The target is an S-protein homolog from Prunus.

Target sequence: MKGKTLRVLYYFLLLASLAFKPSSCSSTTSIGKKYFVRIVNDLDNKPLDFSCKSGDDQINRSLPTAGSQFEFGFRLGFTTQFNCDLRYSTYHAMIIAFRDEEALLNDCGGVHCIWSARQDGIYLYRIKHDDYKKWYDWENQIRT

Starting binder sequence: MKLEAKGEQEGKLVIFEVGNVILAYPAADPVTYEEFKESVLERLGDEISEEELEKVMEKFEELYKEIYEKIKNE

The two are predicted to dock like this:
């Protein structure tokens, strides 16, 4: 019952959040809209290491298991670009996880840009299609 | 598995870990109690008990208060 109980609580929290929207204020005070970048480890039970940078800030972490995830929440007035170096096994990819850019934001379709790191590439969730589209391929870290 | 919250300030970021989820926010734009709670429930709602969620939220408040006091005293 644990999953169903918390799912019901989650739906109540969503409803309470909607019920608290003031009808007179929400449309006139949206300066610095809040966005979220999410990176999800969708590898086949392999660790995903990441190093993300925005301005002078940097975070380095490991997502050790399938379903592990990282999210950064921010307003556009604080960061305009969020770059991540993703690594698993002998592979790496340098991605622009967020930029205030029409092509990326149109595919995200909302305030969440969700990246799924899979063994065959790095995919962006497209809210309008309810699917994922590959944006980046892995590069193998091979030396001569 | 017991879900516990950990948190720290790393540069200009405040970073929380709950189970297999890492949540980062700018220190200058603090996440609200409700936003953090919603984020936890969205990702861990099927795995976290009500008692665990209560403890996570208590730890969140403790860490944010501690971190906010450090920022204010700079």
């Amino acid at each position: 019952m644990k999953g169903k109980t918390l799912r019901v609580l989650y739906y109540f929290l969503l409803l309470a959040s909607l019920a608290f929207k003031p009808s007179s204020c929400s449309s006139t005070t949206s300066i610095g809209k809040k966005y979220f970048v999410r990176i999800v480890n969708d590898l086949d039970n392999k660790p995903l290491d990441f190093s993300c940078k925005s301005g002078d800030d940097q975070i380095n972490r490991s997502l050790p298991t399938a379903g592990s995830q990282f999210e950064f929440g921010f307003r556009l007035g604080f960061t305009t670009q969020f770059n991540c170096d993703l690594r698993y096994s002998t592979y790496h990819a340098m991605i622009i996880a967020f930029r205030d850019e029409e092509a990326l934001l149109n595919d995200c379709g909302g305030v969440h840009c969700i990246w799924s790191a899979r063994q065959d590439g790095i995919y962006l969730y497209r809210i309008k299609h309810d699917d994922y589209k590959k944006w980046y391929d892995w590069e193998n870290q091979i030396r001569t | 598995m017991k879900l516990e919250a950990k948190g720290e300030q790393e540069g200009k970021l405040v970073i929380f870990e709950v189970g297999n989820v890492i949540l980062a926010y700018p220190a200058a734009d603090p996440v609200t109690y409700e936003e953090f709670k919603e984020s936890v429930l969205e990702r861990l709602g099927d795995e976290i008990s009500e008692e665990e969620l209560e403890k996570v939220m208590e730890k969140f408040e403790e860490l944010y208060k501690e971190i906010y006091e450090k920022i204010k005293n700079e």

All structures and binding effects described here come from computation, not from measurement.

## Design 1: Glu10 and Asp29

Q: The binder's Glu10 and Asp29 form salt bridges with the target's Arg61 and Arg75, respectively. What do Glu10→Asp and Asp29→Tyr do?

A: Predicted binding is much weaker, and no reliable pose emerges. Shortening one acid and removing the other may disrupt both bridges, though their effects cannot be separated.

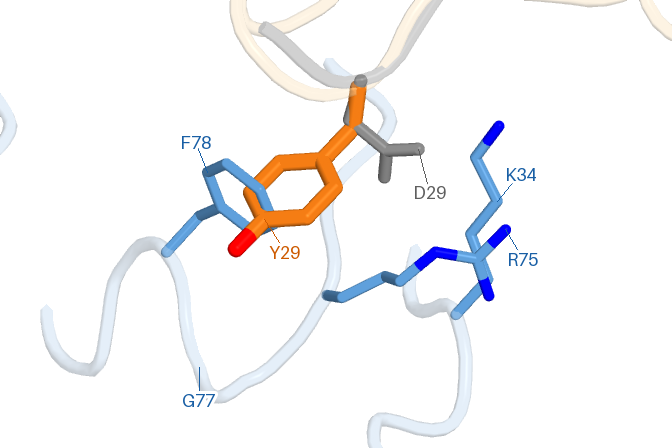
Asp29→Tyr overlaid on the earlier pose near Lys34, Arg75 and Phe78, with the old side chain gray, the new one orange and target residues blue. Each close-up shows one of several predicted models, with close polar atoms joined by dashes; a bond that most other predictions lack is treated as absent in the text.

## Design 2: Leu41

Q: Leu41, in the binder's first helix, rests against the target's Tyr10. How does Leu41→Val fare?

A: It ranks higher and becomes the parent, the design that further mutations build on. Val41 has no steady target contact. Binder Arg43 shifts from target Gln69 toward Arg38, and binder Glu42 loses its bridge to Arg38. These changes do not readily explain the gain.

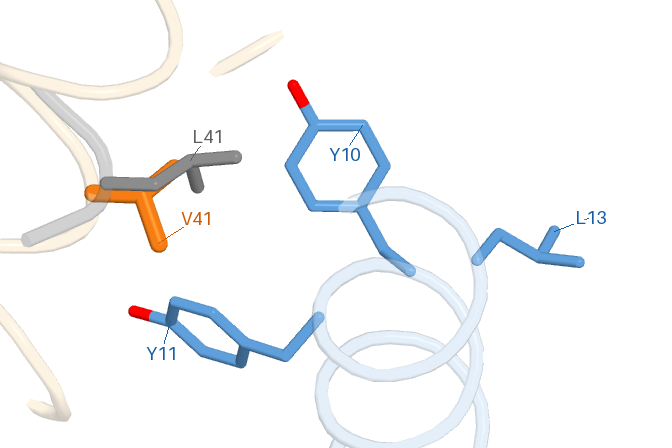
Leu41→Val with target Tyr10, Tyr11 and Leu13.

## Design 3: Glu38 and Ser49

Q: Neither Glu38 nor Ser49 of the binder steadily touches the target. Do Glu38→Val and Ser49→Tyr matter?

A: Predicted affinity is lower. The new residues make no steady contact either, leaving the cause unclear.

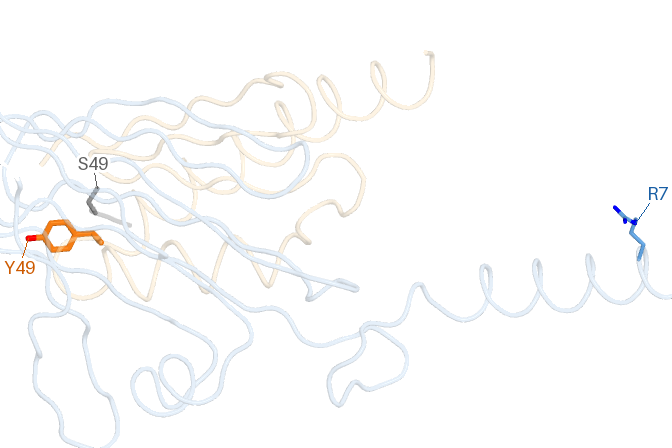
Ser49→Tyr with target Arg7.

## Design 4: Ala24 and Ser49

Q: Ala24, on the binder's third strand, packs against target Phe70 and Phe72 and makes backbone hydrogen bonds with Glu71 and Gly73. What happens with Ala24→Lys, plus Ser49→Asp in a loop without steady contact?

A: The calculation strongly disfavors the pair and finds no convincing pose. A long, charged lysine probably fits poorly against the aromatic rings, although Asp49 could contribute.

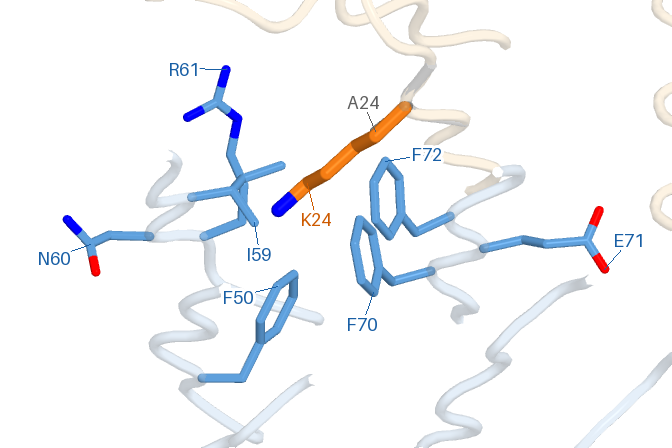
Ala24→Lys overlaid on the earlier pose near target Ile59, Phe70 and Phe72.

## Design 5: Glu42 and Arg43

Q: Binder Glu42 now lacks a steady partner, while Arg43 lies against the target's Arg38, positive beside positive. What about Glu42→Asp with Arg43→Leu?

A: This is expected to be a stronger binder, and both mutations carry forward. Asp42 forms a salt bridge with Arg38. Leu43 packs against target Arg38, Gln69 and Glu71, with a backbone hydrogen bond to Gln69. Less repulsion, a new charge pair and leucine's fit against the carbon stretches of these side chains could all help.

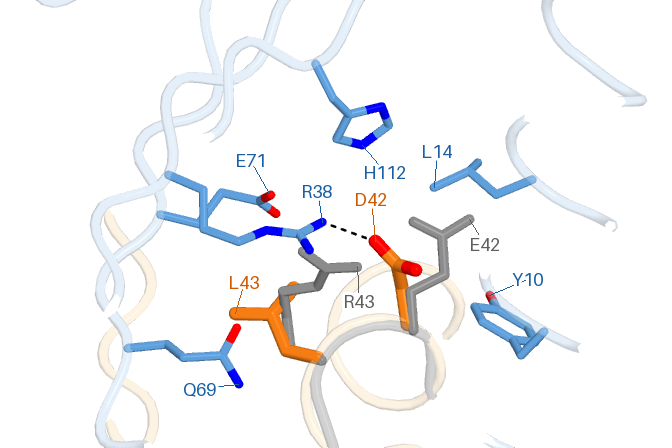
Glu42→Asp and Arg43→Leu near target Arg38, Gln69 and Glu71, with the old binder overlaid on the new pose.

## Design 6: Ala5 and Gln9

Q: The binder's Ala5, in a loop, and Gln9, on the first strand, have no steady target contacts. How do Ala5→Leu and Gln9→Arg compare?

A: Predicted affinity is higher, making this the new parent. Neither residue gains a contact, but binder Asn20 adds a hydrogen bond to the backbone of target Gly67. Any benefit seems indirect.

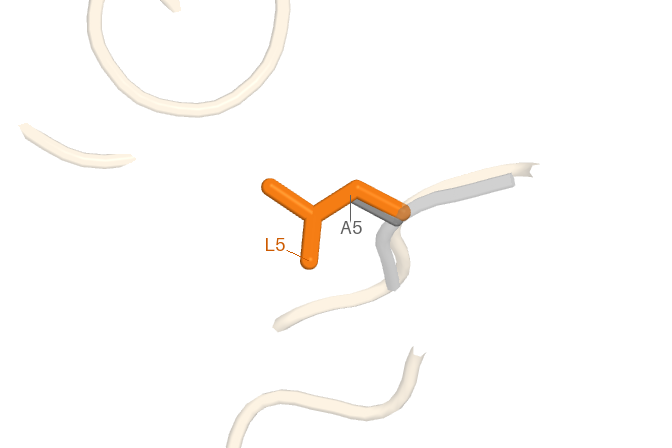
Ala5→Leu, with no target residue near enough to draw.

## Design 7: Leu13

Q: Leu13, on the binder's second strand, touches target Asp57, Ile59 and Phe72. What does Leu13→Val change?

A: The ranking is about the same, so the parent stays. Valine keeps Asp57 and Ile59 but loses Phe72, which binder Ala24 picks up, perhaps in compensation. Binder Ile15 loses contact with Ile59.

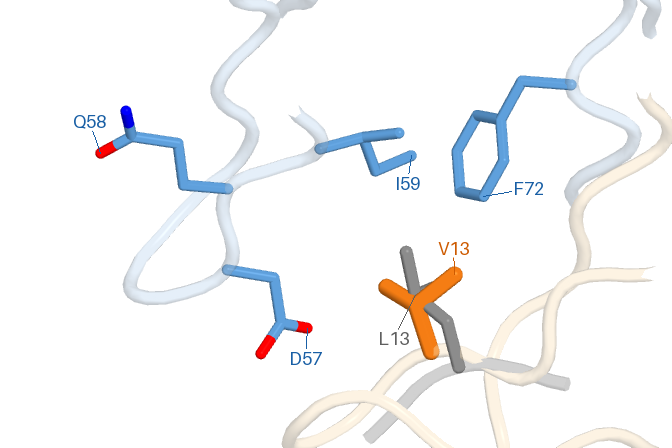
Leu13→Val with target Asp57, Ile59 and Phe72.

## Design 8: Ser39 and Asp42

Q: Binder Ser39 grazes target Phe36 and Glu71, and Asp42 pairs with Arg38. What follows from Ser39→Thr and Asp42→Asn?

A: Predicted binding is essentially unchanged, and neither is kept. Thr39 brushes Glu71, neutral Asn42 loses the bridge, and binder Glu35 gains contact with Phe36. The bridge appears dispensable, at least in this combination.

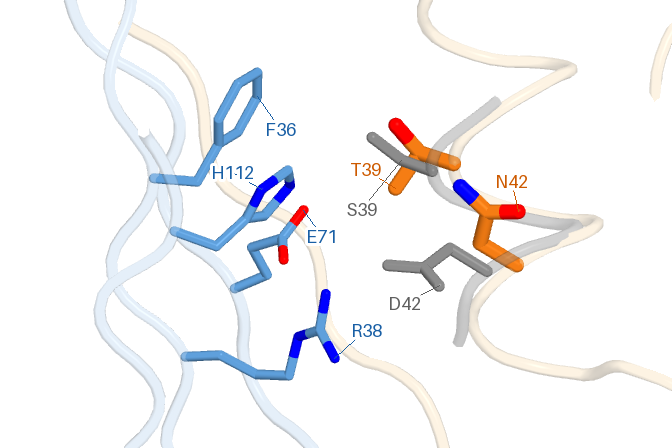
Ser39→Thr and Asp42→Asn with target Phe36, Arg38 and Glu71.

## Design 9: Glu10 and Ala24

Q: Binder Glu10 pairs with target Arg61, while Ala24 sits against Phe70 within the backbone pairing between the chains. What do Glu10→Arg and Ala24→Ser bring?

A: The design ranks far lower and docks differently. Arg10 now meets target Tyr125, Ile127 and Asp130, and Ser24 meets Arg38 and His112. Placing a positive charge by Arg61 and a hydroxyl by Phe70 may make the original pose unattractive.

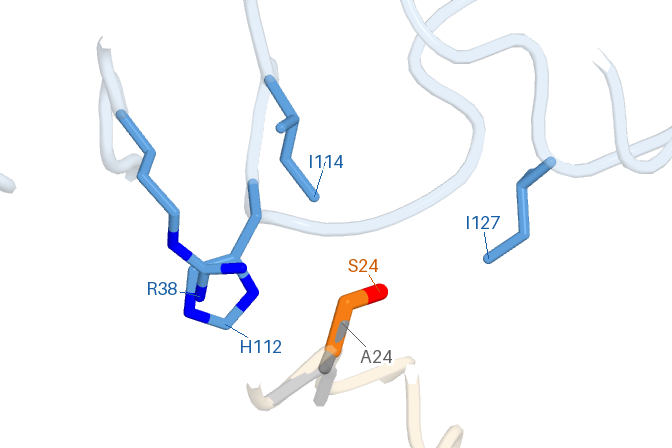
Ala24→Ser near target Arg38 and His112, with the old binder overlaid on the new pose.

## Design 10: Ala24

Q: With only a methyl group, binder Ala24 touches target Phe70. How does Ala24→Met do alone?

A: A weaker binder is expected. Methionine keeps the backbone bonds and also reaches target Ile59 and Phe72, but binder Lys12 and Leu13 lose hold of target Asp56 and Asp57, respectively. The added bulk may nudge the neighboring strand away.

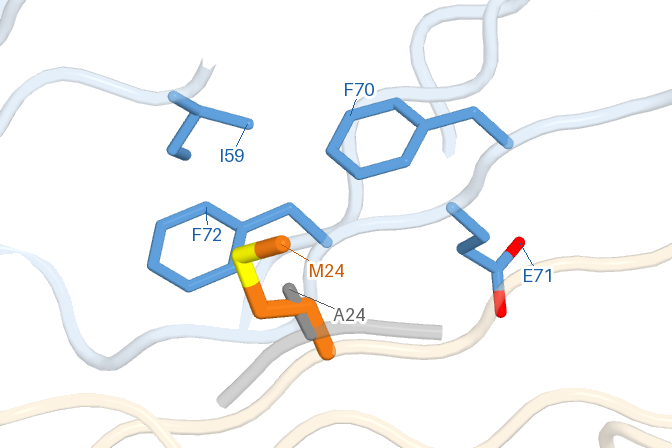
Ala24→Met with target Ile59, Phe70 and Phe72.

## Design 11: Lys72

Q: Lys72, in the binder's second helix, makes no steady target contact. Does the charge reversal Lys72→Glu register?

A: Predicted affinity holds about level, and the parent remains. The glutamate also stays clear of the target, which probably explains the indifference.

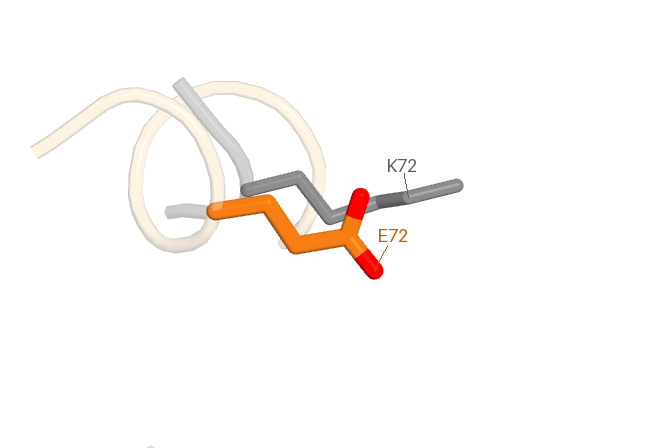
Lys72→Glu, with no target residue within drawing range.

## Design 12: Ile22 and Leu43

Q: Binder Ile22 packs against target Arg61 and Phe70 and pairs its backbone with Gln69 and Glu71. Leu43 covers Arg38, Gln69 and Glu71. What about Ile22→Phe with Leu43→Glu?

A: Predicted binding is far weaker. Phe22 keeps the backbone bonds but trades Arg61 for Leu63. Glu43 bridges to Arg38, yet loses Gln69 and sits near the like-charged Glu71. Either the ring's bulk or that repulsion could be responsible.

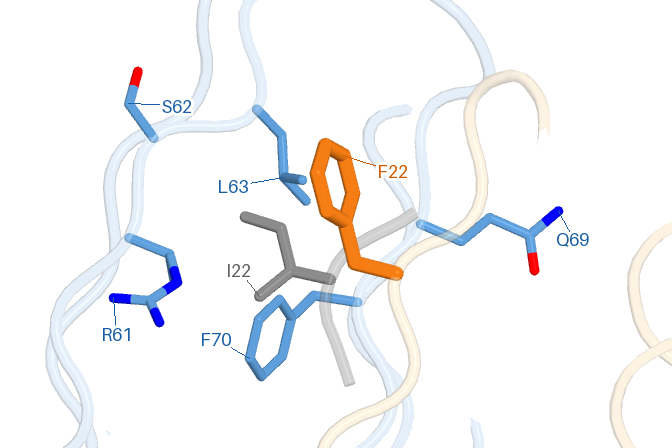
Ile22→Phe with target Arg61, Leu63 and Phe70.

## Design 13: Lys12

Q: Lys12, in a binder loop, forms a salt bridge with target Asp56. What is the effect of Lys12→Met?

A: It ranks roughly level and is not adopted. Methionine only skims target Asp56 and Asp57, suggesting that this bridge contributes little.

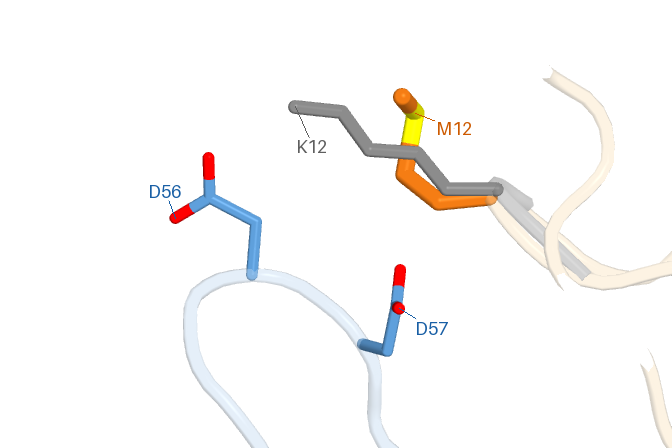
Lys12→Met with target Asp56 and Asp57.

## Design 14: Ile15 and Ala24

Q: Binder Ile15 lies against target Ile59 and Arg61, and Ala24 against Phe70. How does Ile15→Tyr combine with Ala24→Met?

A: The pair is heavily disfavored by the calculation. Tyr15 swaps Ile59 for Phe70, which Met24 also touches, and the bridges from binder Glu10 and Lys12 disappear. The drop exceeds that of Met24 alone, so tyrosine likely adds crowding.

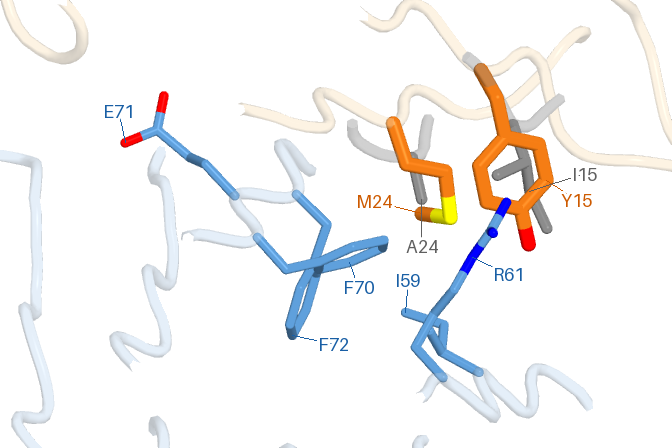
Ile15→Tyr and Ala24→Met with target Ile59, Arg61, Phe70 and Phe72.

## Design 15: Leu13 and Leu43

Q: Binder Leu13 contacts target Asp57, Ile59 and Phe72, while Leu43 contacts Arg38, Gln69 and Glu71. Where do Leu13→Met and Leu43→Gln land?

A: Predicted affinity is much lower. Met13 retains only Phe72, and Gln43 keeps its neighbors but loses the backbone hydrogen bond. The bridges from binder Lys12 and Glu17 also go. Branched, nonpolar side chains may seat better at either site.

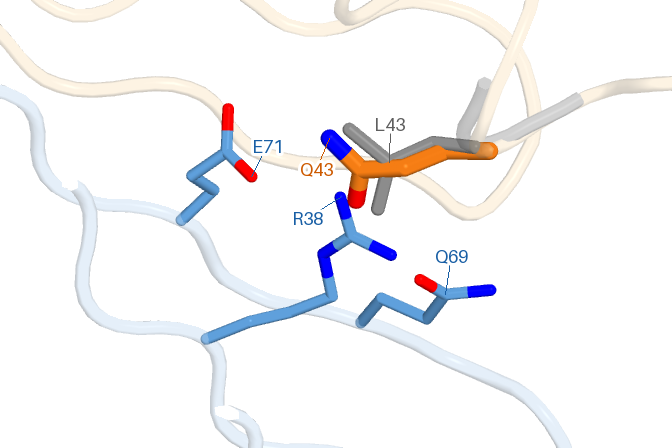
Leu43→Gln near target Arg38, Gln69 and Glu71, with the old binder overlaid on the new pose.

## Design 16: Ile22 and Leu43

Q: Binder Ile22 touches target Arg61 and Phe70, and Leu43 lies against Arg38, Gln69 and Glu71. What do Ile22→Met and Leu43→Asp give?

A: A much weaker binder is predicted. Met22 keeps Phe70 and the backbone bonds but loses Arg61. Asp43 bridges to Arg38 while approaching the negative Glu71. As with glutamate, the bridge may not repay the lost packing, though the two mutations are again entangled.

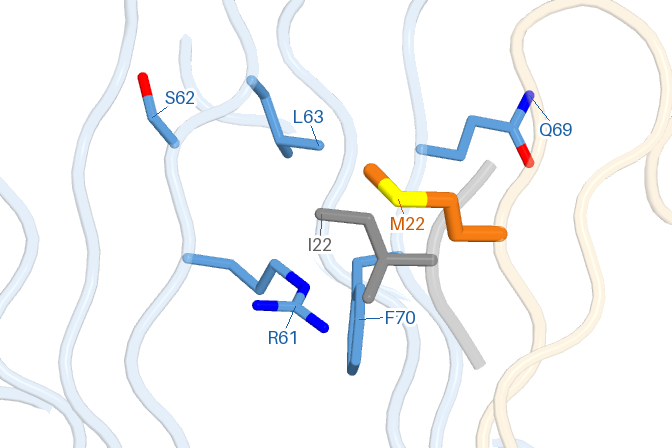
Ile22→Met with target Arg61, Leu63 and Phe70.

## Design 17: Glu17

Q: Glu17, on the binder's second strand, forms a salt bridge with target Arg61. What happens with Glu17→Lys?

A: It ranks lower. Lysine puts a positive charge beside Arg61, probably turning attraction into repulsion, and contacts with target Asp56 and Asp57 are lost too.

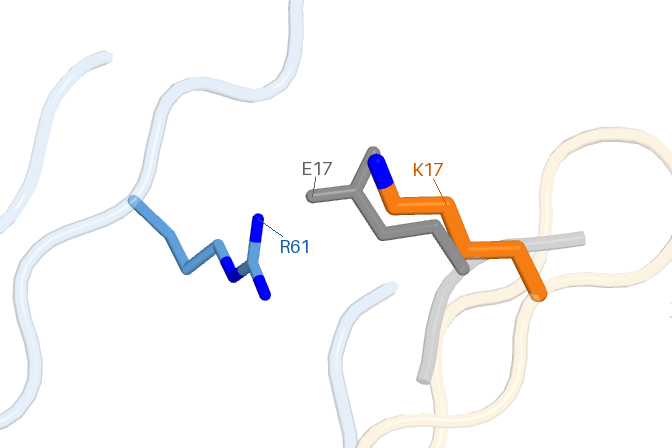
Glu17→Lys with target Arg61.

## What this target wants

The best design overall is design 6, carrying Ala5→Leu, Gln9→Arg, Leu41→Val, Glu42→Asp and Arg43→Leu. Its predicted binding is far stronger than the starting binder's, with a confidently modelled interface.

Final sequence: MKLELKGEREGKLVIFEVGNVILAYPAADPVTYEEFKESVVDLLGDEISEEELEKVMEKFEELYKEIYEKIKNE

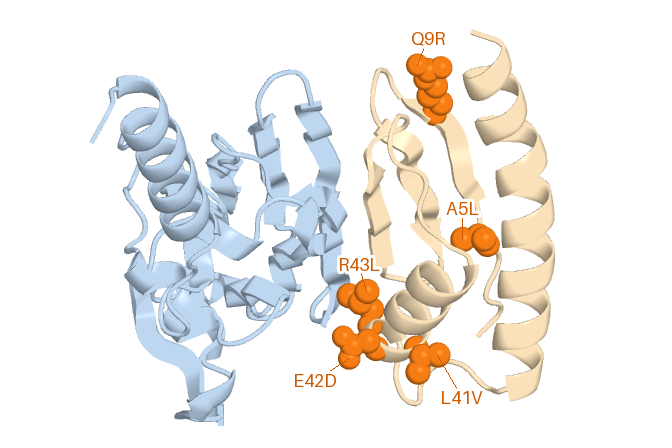
The final complex, with the target pale blue, the binder pale orange and side chains that differ from the start as orange spheres.

The predictions favor a binder whose Asn20, Ile22 and Ala24 pair backbone to backbone with the target strand from Gln69 to Gly73. Around target Ile59, Phe70 and Phe72, they favor modest nonpolar side chains: leucine or valine at binder position 13, isoleucine at 15 and 22, and alanine at 24. Extra bulk is disfavored, although only Met24 is tested alone.

The calculation also prefers acids facing target arginines, with Glu10 and Glu17 at Arg61 and Asp29 at Arg75. The evidence is cleanest for Glu17, while the bridges from binder Lys12 and Asp42 look optional. At binder position 43, between target Arg38 and Glu71, the top-ranked designs carry leucine. Going by these predictions, avoid charged or polar residues at 24 and 43, and positive charge facing Arg61.